# Designing a minibinder for a Ferruginibacter protease inhibitor

The target is a protease inhibitor I42 family protein from Ferruginibacter.

Target sequence: MPSVTLSVNEKKELRFPGLGTAGYRWKCNLDDETKVKVERQLDDKPMKQNTVGASNDEIFTLTALKKGTVHATFIQYRNWEPESSAIKKMGYTIEIF

Starting design, 83 residues: QNPLVTEEDVKAFIKGLKYALKKKGKKLIRKAKKFDPILYRILKKYGKSDKKLDSPEAKKEIKKISAKELDSIHDFIDNVLNQ

A model of the two together, with the target as the first chain:
Amino acid sequence: MPSVTLSVNEKKELRFPGLGTAGYRWKCNLDDETKVKVERQLDDKPMKQNTVGASNDEIFTLTALKKGTVHATFIQYRNWEPESSAIKKMGYTIEIF
Amino acid sequence: QNPLVTEEDVKAFIKGLKYALKKKGKKLIRKAKKFDPILYRILKKYGKSDKKLDSPEAKKEIKKISAKELDSIHDFIDNVLNQ
Repeated sequence: MPSVTLSVNEKKELRFPGLGTAGYRWKCNLDDETKVKVERQLDDKPMKQNTVGASNDEIFTLTALKKGTVHATFIQYRNWEPESSAIKKMGYTIEIF
Repeated sequence: QNPLVTEEDVKAFIKGLKYALKKKGKKLIRKAKKFDPILYRILKKYGKSDKKLDSPEAKKEIKKISAKELDSIHDFIDNVLNQ
């Protein structure tokens, strides 16, 4: 499982390729939301970067709040379908010092 | 160059609209008015029932949405659902 190491108050961006035209979105599930803040945004850069493939990347900014270990699970799914039907899954271990 | 939306993209969008209208329909319509005039028109004309959203007329209007705009609309809907 890949790991991310952060000091308290440090930010890290993770970028995921999107399939938004087909209705898929990435969601971050944390086992401890008190230690990491997660913010999601669609990469809305100029059309040239997003002409091929028709879908924008999704950017997640992780902010370390408290020392410890947090497991993050990123899933790519449609919000009208159960999370268990996600087409992709990526796990991260976040170590905060 | 924007690829064309597929029949499956249209079907997925209709499923997403039905779900979002059921969960937060009033909020979705109110926010759509300032976000995207095509989405707003579709919601106002066809959003009263699943039967209207499944109509050939609704599908024809949805097919006018570009692939890029459809991506942005899905993102907008998800943000409304998570507020």

The complexes described here are models, and every binding outcome is predicted from them rather than measured.

## Trial 1: A12I

Ala12, in the binder's first helix, rests against the target's Trp80. Does A12I retain, exceed or fall short of the predicted binding of the starting design, our initial template?

It falls short. Ile12 reaches the target's Arg78 as well as Trp80, but binder Lys15 loses touch with Trp80. The branched side chain may be too bulky here.

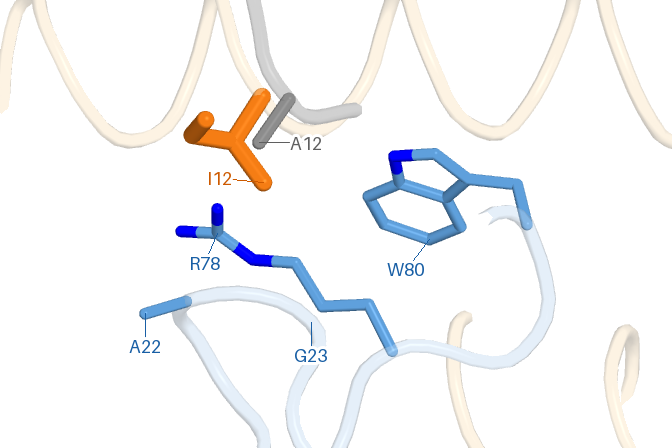
A12I beside target Ala22, Gly23, Arg78 and Trp80, with the old side chain gray, the new one orange and target residues blue. Only one of the repeated predictions is pictured each time, with dashes for its possible hydrogen bonds; the text follows the consensus of the predictions, so the two can differ.

## Trial 2: G16Q

A turn along that helix, Gly16 only grazes target Trp80. Is it true that G16Q would impair recognition of the target?

Yes, recognition is predicted to suffer. Gln16 does lie against Trp80, but perhaps the ring sits better in the space glycine leaves open.

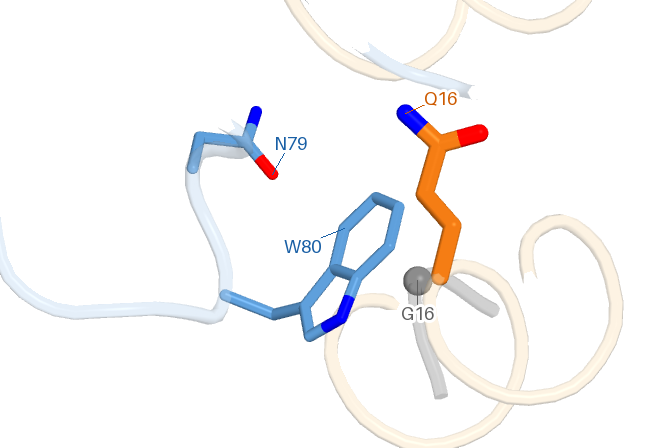
G16Q with target Asn79 and Trp80.

## Trial 3: K15S

The binder's Lys15 also leans on target Trp80. Does K15S weaken or strengthen modeled binding?

It weakens it. Ser15 still meets Trp80, and binder Leu4 gains a backbone hydrogen bond to target Gly53, but binder Ala67 and Asp71 lose contacts with target Thr21 and Ser55, respectively. Lysine's long, positively charged side chain probably suits the aromatic ring better.

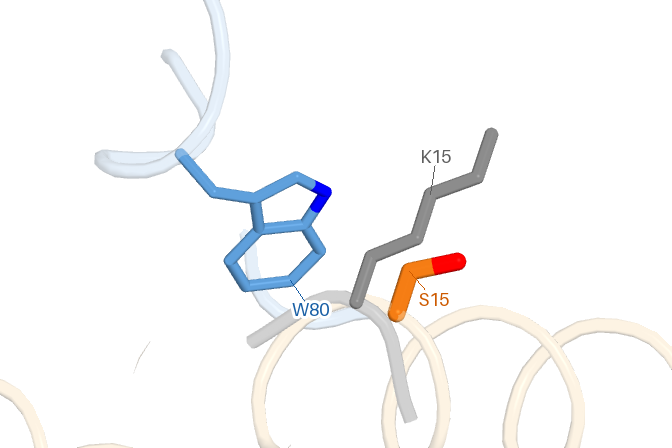
K15S with target Trp80.

## Trial 4: A12D and K68Q

Binder Ala12 touches target Trp80, while Lys68, in the binder's last helix, touches target Met47. Would you expect A12D and K68Q together to push affinity up or down?

Up, the prediction says, and both changes enter the template. Asp12 keeps Trp80 and forms a salt bridge with target Arg78. Gln68 stays against Met47 and hydrogen-bonds to the target backbone at Lys45 and Met47. Either could help, and this trial cannot separate them.

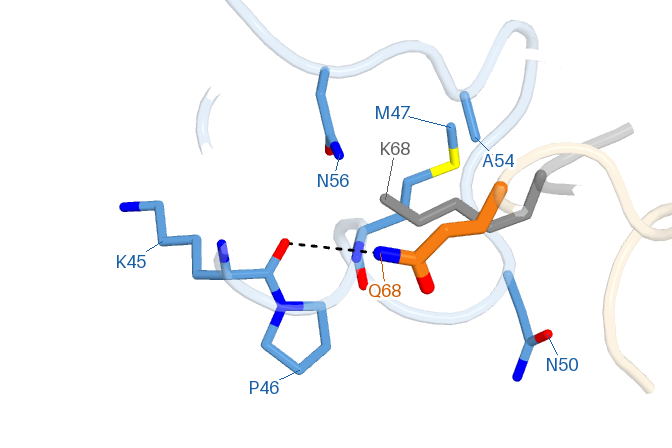
K68Q with target Lys45, Pro46, Met47 and Asn56.

## Trial 5: P3N

Pro3, in the binder's opening loop, brushes target Thr51. Can you tell whether P3N retains, exceeds or falls short of the template's predicted binding?

It roughly retains it, and the template stays. Asn3 finds no lasting partner, and binder Gln68 loses its hold on target Lys45 and Met47. The contacts do not explain why this costs so little.

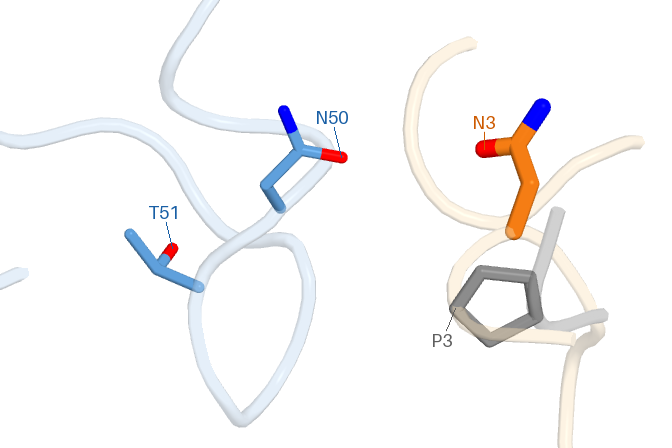
P3N with target Asn50 and Thr51.

## Trial 6: D71E

In the binder's last helix, Asp71 touches target Gly20, Leu42 and Met47, pairs with Arg25 and hydrogen-bonds to the Asn56 backbone. Suppose D71E is said to impair recognition: is that true?

No, predicted recognition holds about steady, and Asp71 stays. Glu71 gives up Arg25 but adds contact with Ser55 and further hydrogen bonding to Asn56. The gains and losses may cancel.

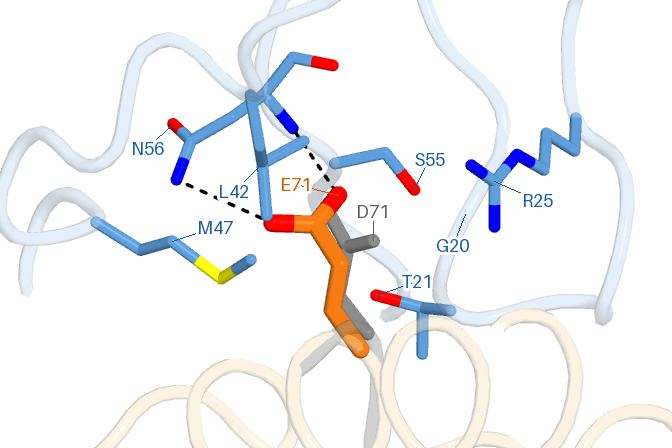
D71E with target Gly20, Arg25, Leu42, Met47, Ser55 and Asn56.

## Trial 7: D75W

A turn later, binder Asp75 forms salt bridges with target Arg25 and Arg40 and touches Leu42. Does D75W make predicted binding weaker or stronger?

Stronger, so Trp75 joins the template. Its ring spreads over the target's strands at Arg25, Arg40, Gln41, Leu42 and Glu58, while binder Asp78 and Asn79 take up polar contacts with Arg40. Broad coverage seems worth more here than charge, especially when a neighbor can pair with the arginine.

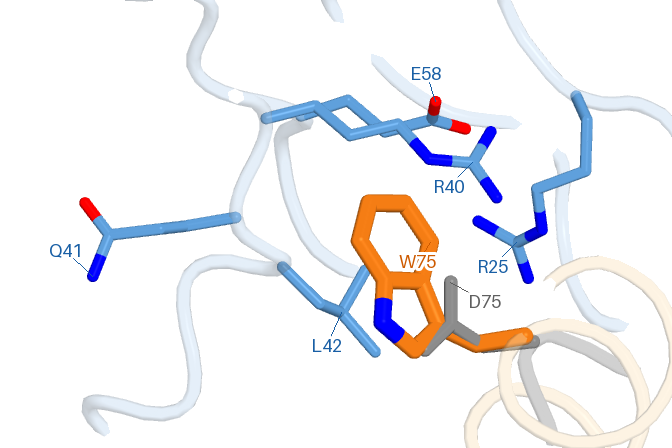
D75W with target Arg25, Arg40, Gln41, Leu42 and Glu58.

## Trial 8: D9Y and L70W

Binder Asp9 skims target Thr21 and Ala22, and binder Leu70 sits against Thr21. In your view, do D9Y and L70W send affinity up or down?

Sharply down, by prediction. The model cannot place this variant reliably, so its contacts are unknown. Large rings may crowd the target's Thr21, though neither change can be blamed individually.

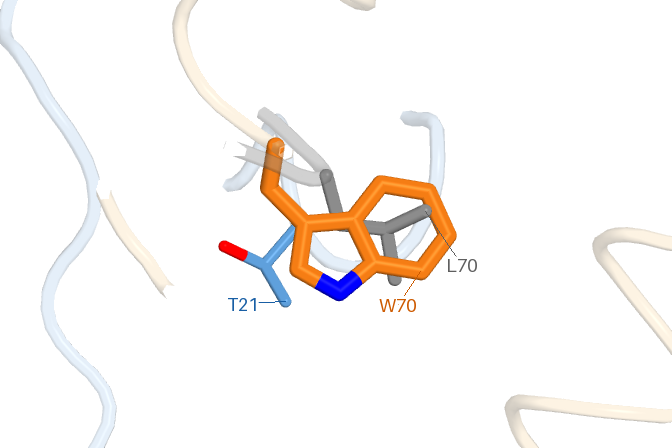
L70W near target Thr21, with the variant laid onto the earlier design's pose.

## Trial 9: A67Q and L70F

Binder Ala67 hydrogen-bonds through its backbone to target Thr21, the residue Leu70 touches. With A67Q and L70F, does modeled binding match, exceed or fall short of the template's?

It falls far short. Both new residues meet Thr21, and Gln67 adds a hydrogen bond to the target's Gly53 backbone, so the contacts offer no explanation. An aromatic ring at 70 is common to this trial and the previous one, which makes it a suspect, but it is never tested alone.

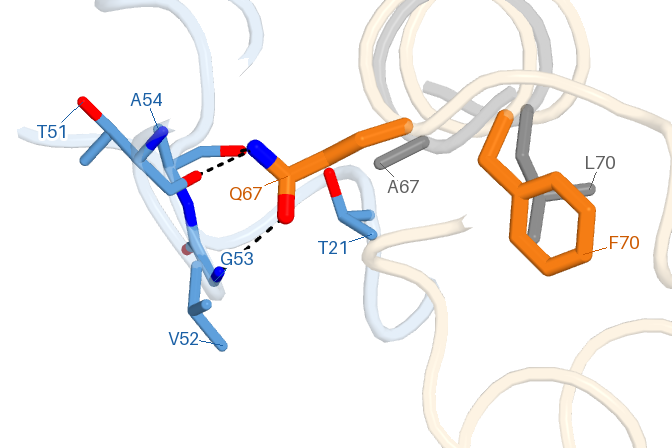
A67Q and L70F with target Thr21, Val52 and Gly53.

## Trial 10: K15E and L81V

Binder Lys15 lies against target Trp80, and Leu81, near the binder's end, against target Asn79. True or false: would K15E with L81V impair recognition?

True, and the predicted loss is large. Glu15 still touches Trp80, but binder Asp12 no longer does, and Val81 hardly reaches Asn79. Losing lysine may hurt, as with K15S, though the shorter valine could contribute too.

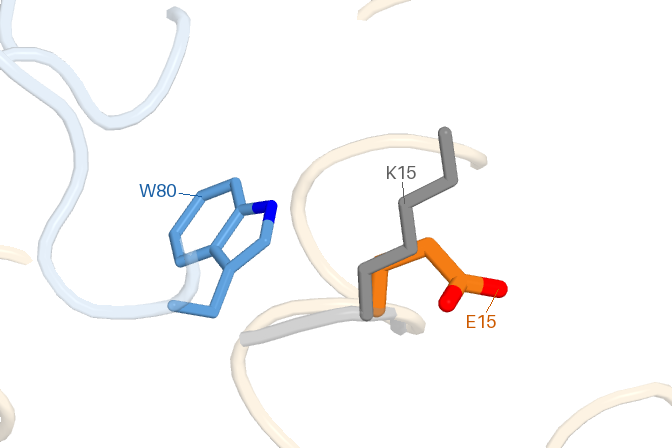
K15E with target Trp80.

## Trial 11: P3E and D78V

Binder Pro3 has no regular partner in this template. Binder Asp78 touches target Arg25, pairs with Arg40 and hydrogen-bonds to target Asn79. Do P3E and D78V weaken or strengthen binding?

They greatly weaken predicted binding, leaving no trustworthy docked structure. Since position 3 tolerates asparagine, removing the acid beside the arginines is the likelier cause, though Glu3 cannot be ruled out.

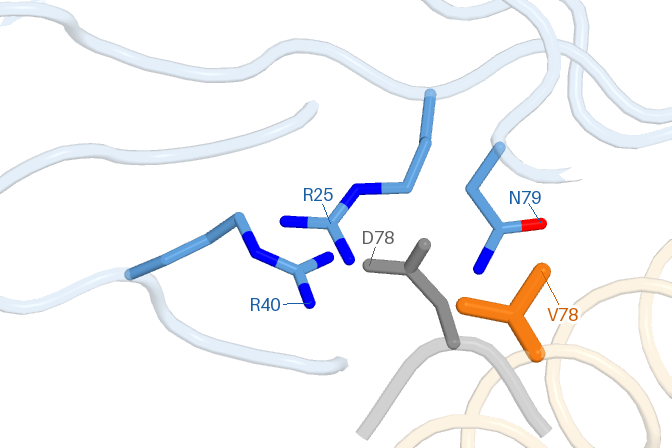
D78V with target Arg25, Arg40 and Asn79.

## Trial 12: D71P

Binder Asp71 now contacts target Gly20, Arg25 and the Asn56 backbone. Which way do you think D71P moves affinity?

The computed affinity goes down. Pro71 touches Gly20 and Thr21 but loses the bonds to Arg25 and Asn56. Proline has no polar side chain to offer Asn56, and it may also distort the helix.

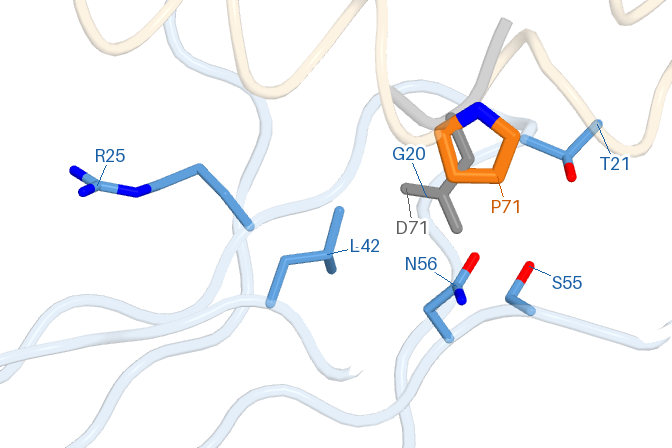
D71P with target Gly20, Thr21, Arg25 and Asn56.

## Trial 13: D12K

Binder Asp12 pairs with target Arg78 and touches Trp80. Does D12K preserve, surpass or fall short of the template's predicted binding?

It falls short by a wide margin. Lys12 touches both residues but brings a positive charge close to Arg78, and binder Tyr19 and Leu81 lose target Asn79. Repulsion, added to bulk, is the likely reason.

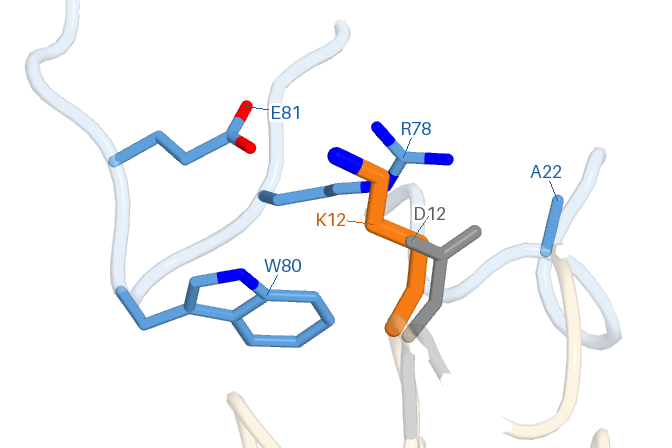
D12K with target Ala22, Arg78, Trp80 and Glu81.

## Trial 14: D71Q

Binder Asp71 still has its salt bridge to target Arg25 and its contacts with Gly20 and Asn56. Would it be true to say that D71Q impairs recognition?

No, predicted recognition improves, and Gln71 enters the template. It loses Arg25 but keeps the Asn56 backbone bond and nestles against Gly20, Leu42 and Met47. Binder Leu4 also gains backbone hydrogen bonds to target Thr51 and Gly53. A longer, neutral side chain may suit this partly hydrophobic site. Glutamate has similar reach without the benefit, although it is tested on an earlier template.

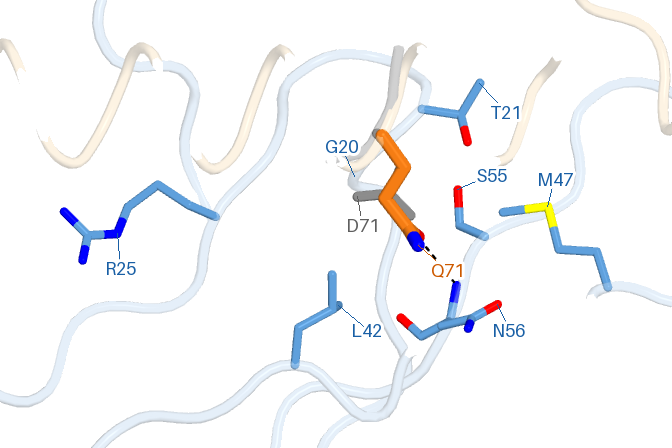
D71Q with target Gly20, Arg25, Leu42, Met47 and Asn56.

## Trial 15: D12L

Binder Asp12 remains beside target Arg78 and Trp80. Does D12L loosen or tighten modeled binding?

It loosens it. Leu12 touches target Ala22, Arg78 and Trp80 but cannot form the salt bridge. As with isoleucine, size may be the trouble.

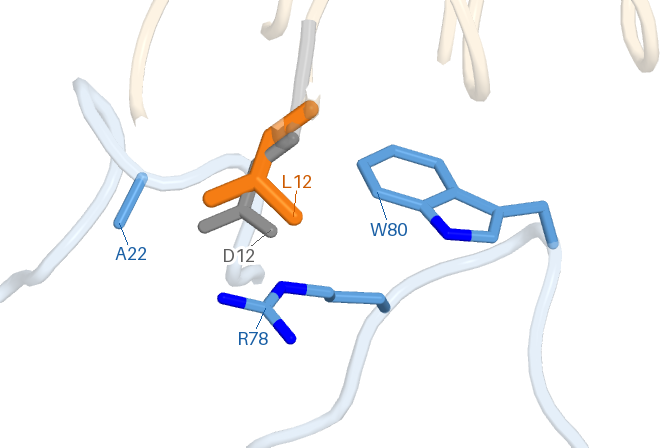
D12L with target Ala22, Arg78 and Trp80.

## Trial 16: D12A

D12A restores the binder's original residue in place of the aspartate that contacts target Arg78 and Trp80. Would you guess affinity goes up or down?

Neither, the prediction suggests, and Asp12 stays. Ala12 touches Trp80 without the salt bridge, so small size appears to matter more than negative charge. This hints that K68Q supplies the gain in trial 4, though the template has since changed.

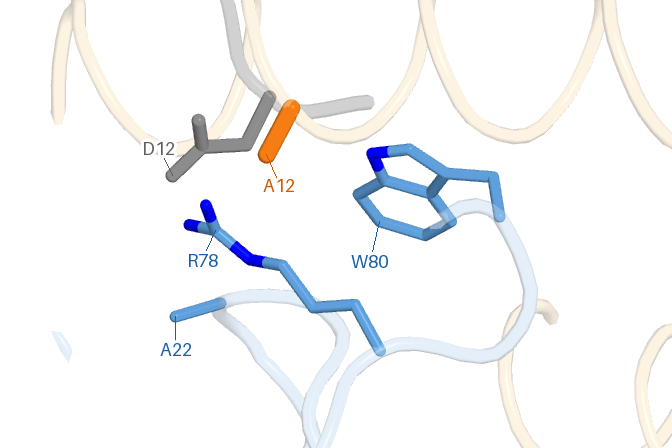
D12A with target Ala22, Arg78 and Trp80.

## What this target wants from a binder

The best design comes from trial 14. It carries A12D, K68Q, D71Q and D75W, and is predicted to bind far better than the start, with a confidently modeled interface.

Final design: QNPLVTEEDVKDFIKGLKYALKKKGKKLIRKAKKFDPILYRILKKYGKSDKKLDSPEAKKEIKKISAQELQSIHWFIDNVLNQ

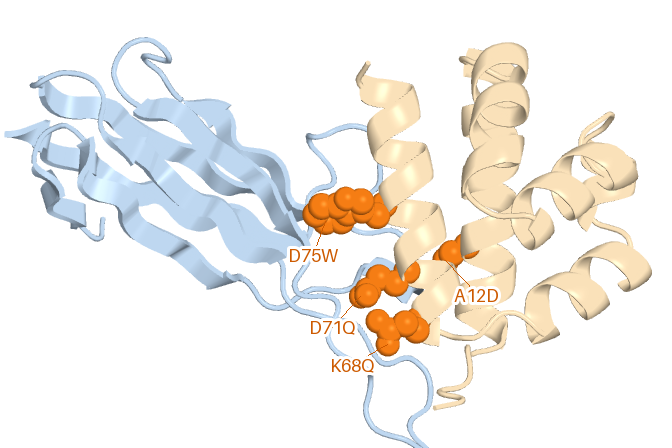
The final complex, with the target pale blue, the binder pale orange and side chains that differ from the start as orange spheres.

In the binder's first helix, facing target Trp80, the predictions favor a small residue at 12 (aspartate or alanine), glycine at 16 and lysine at 15. They disfavor bulk at 12, above all with a positive charge near target Arg78.

In the last helix, they favor tryptophan at 75 over the target's strands and glutamine at 71, reaching target Leu42, Met47 and Asn56, where proline is best avoided. With less certainty, because the evidence comes from paired changes, they favor glutamine at 68 against the target's Lys45–Met47 loop, aspartate at 78 beside target Arg25 and Arg40, and leucine rather than an aromatic ring at 70, next to target Thr21.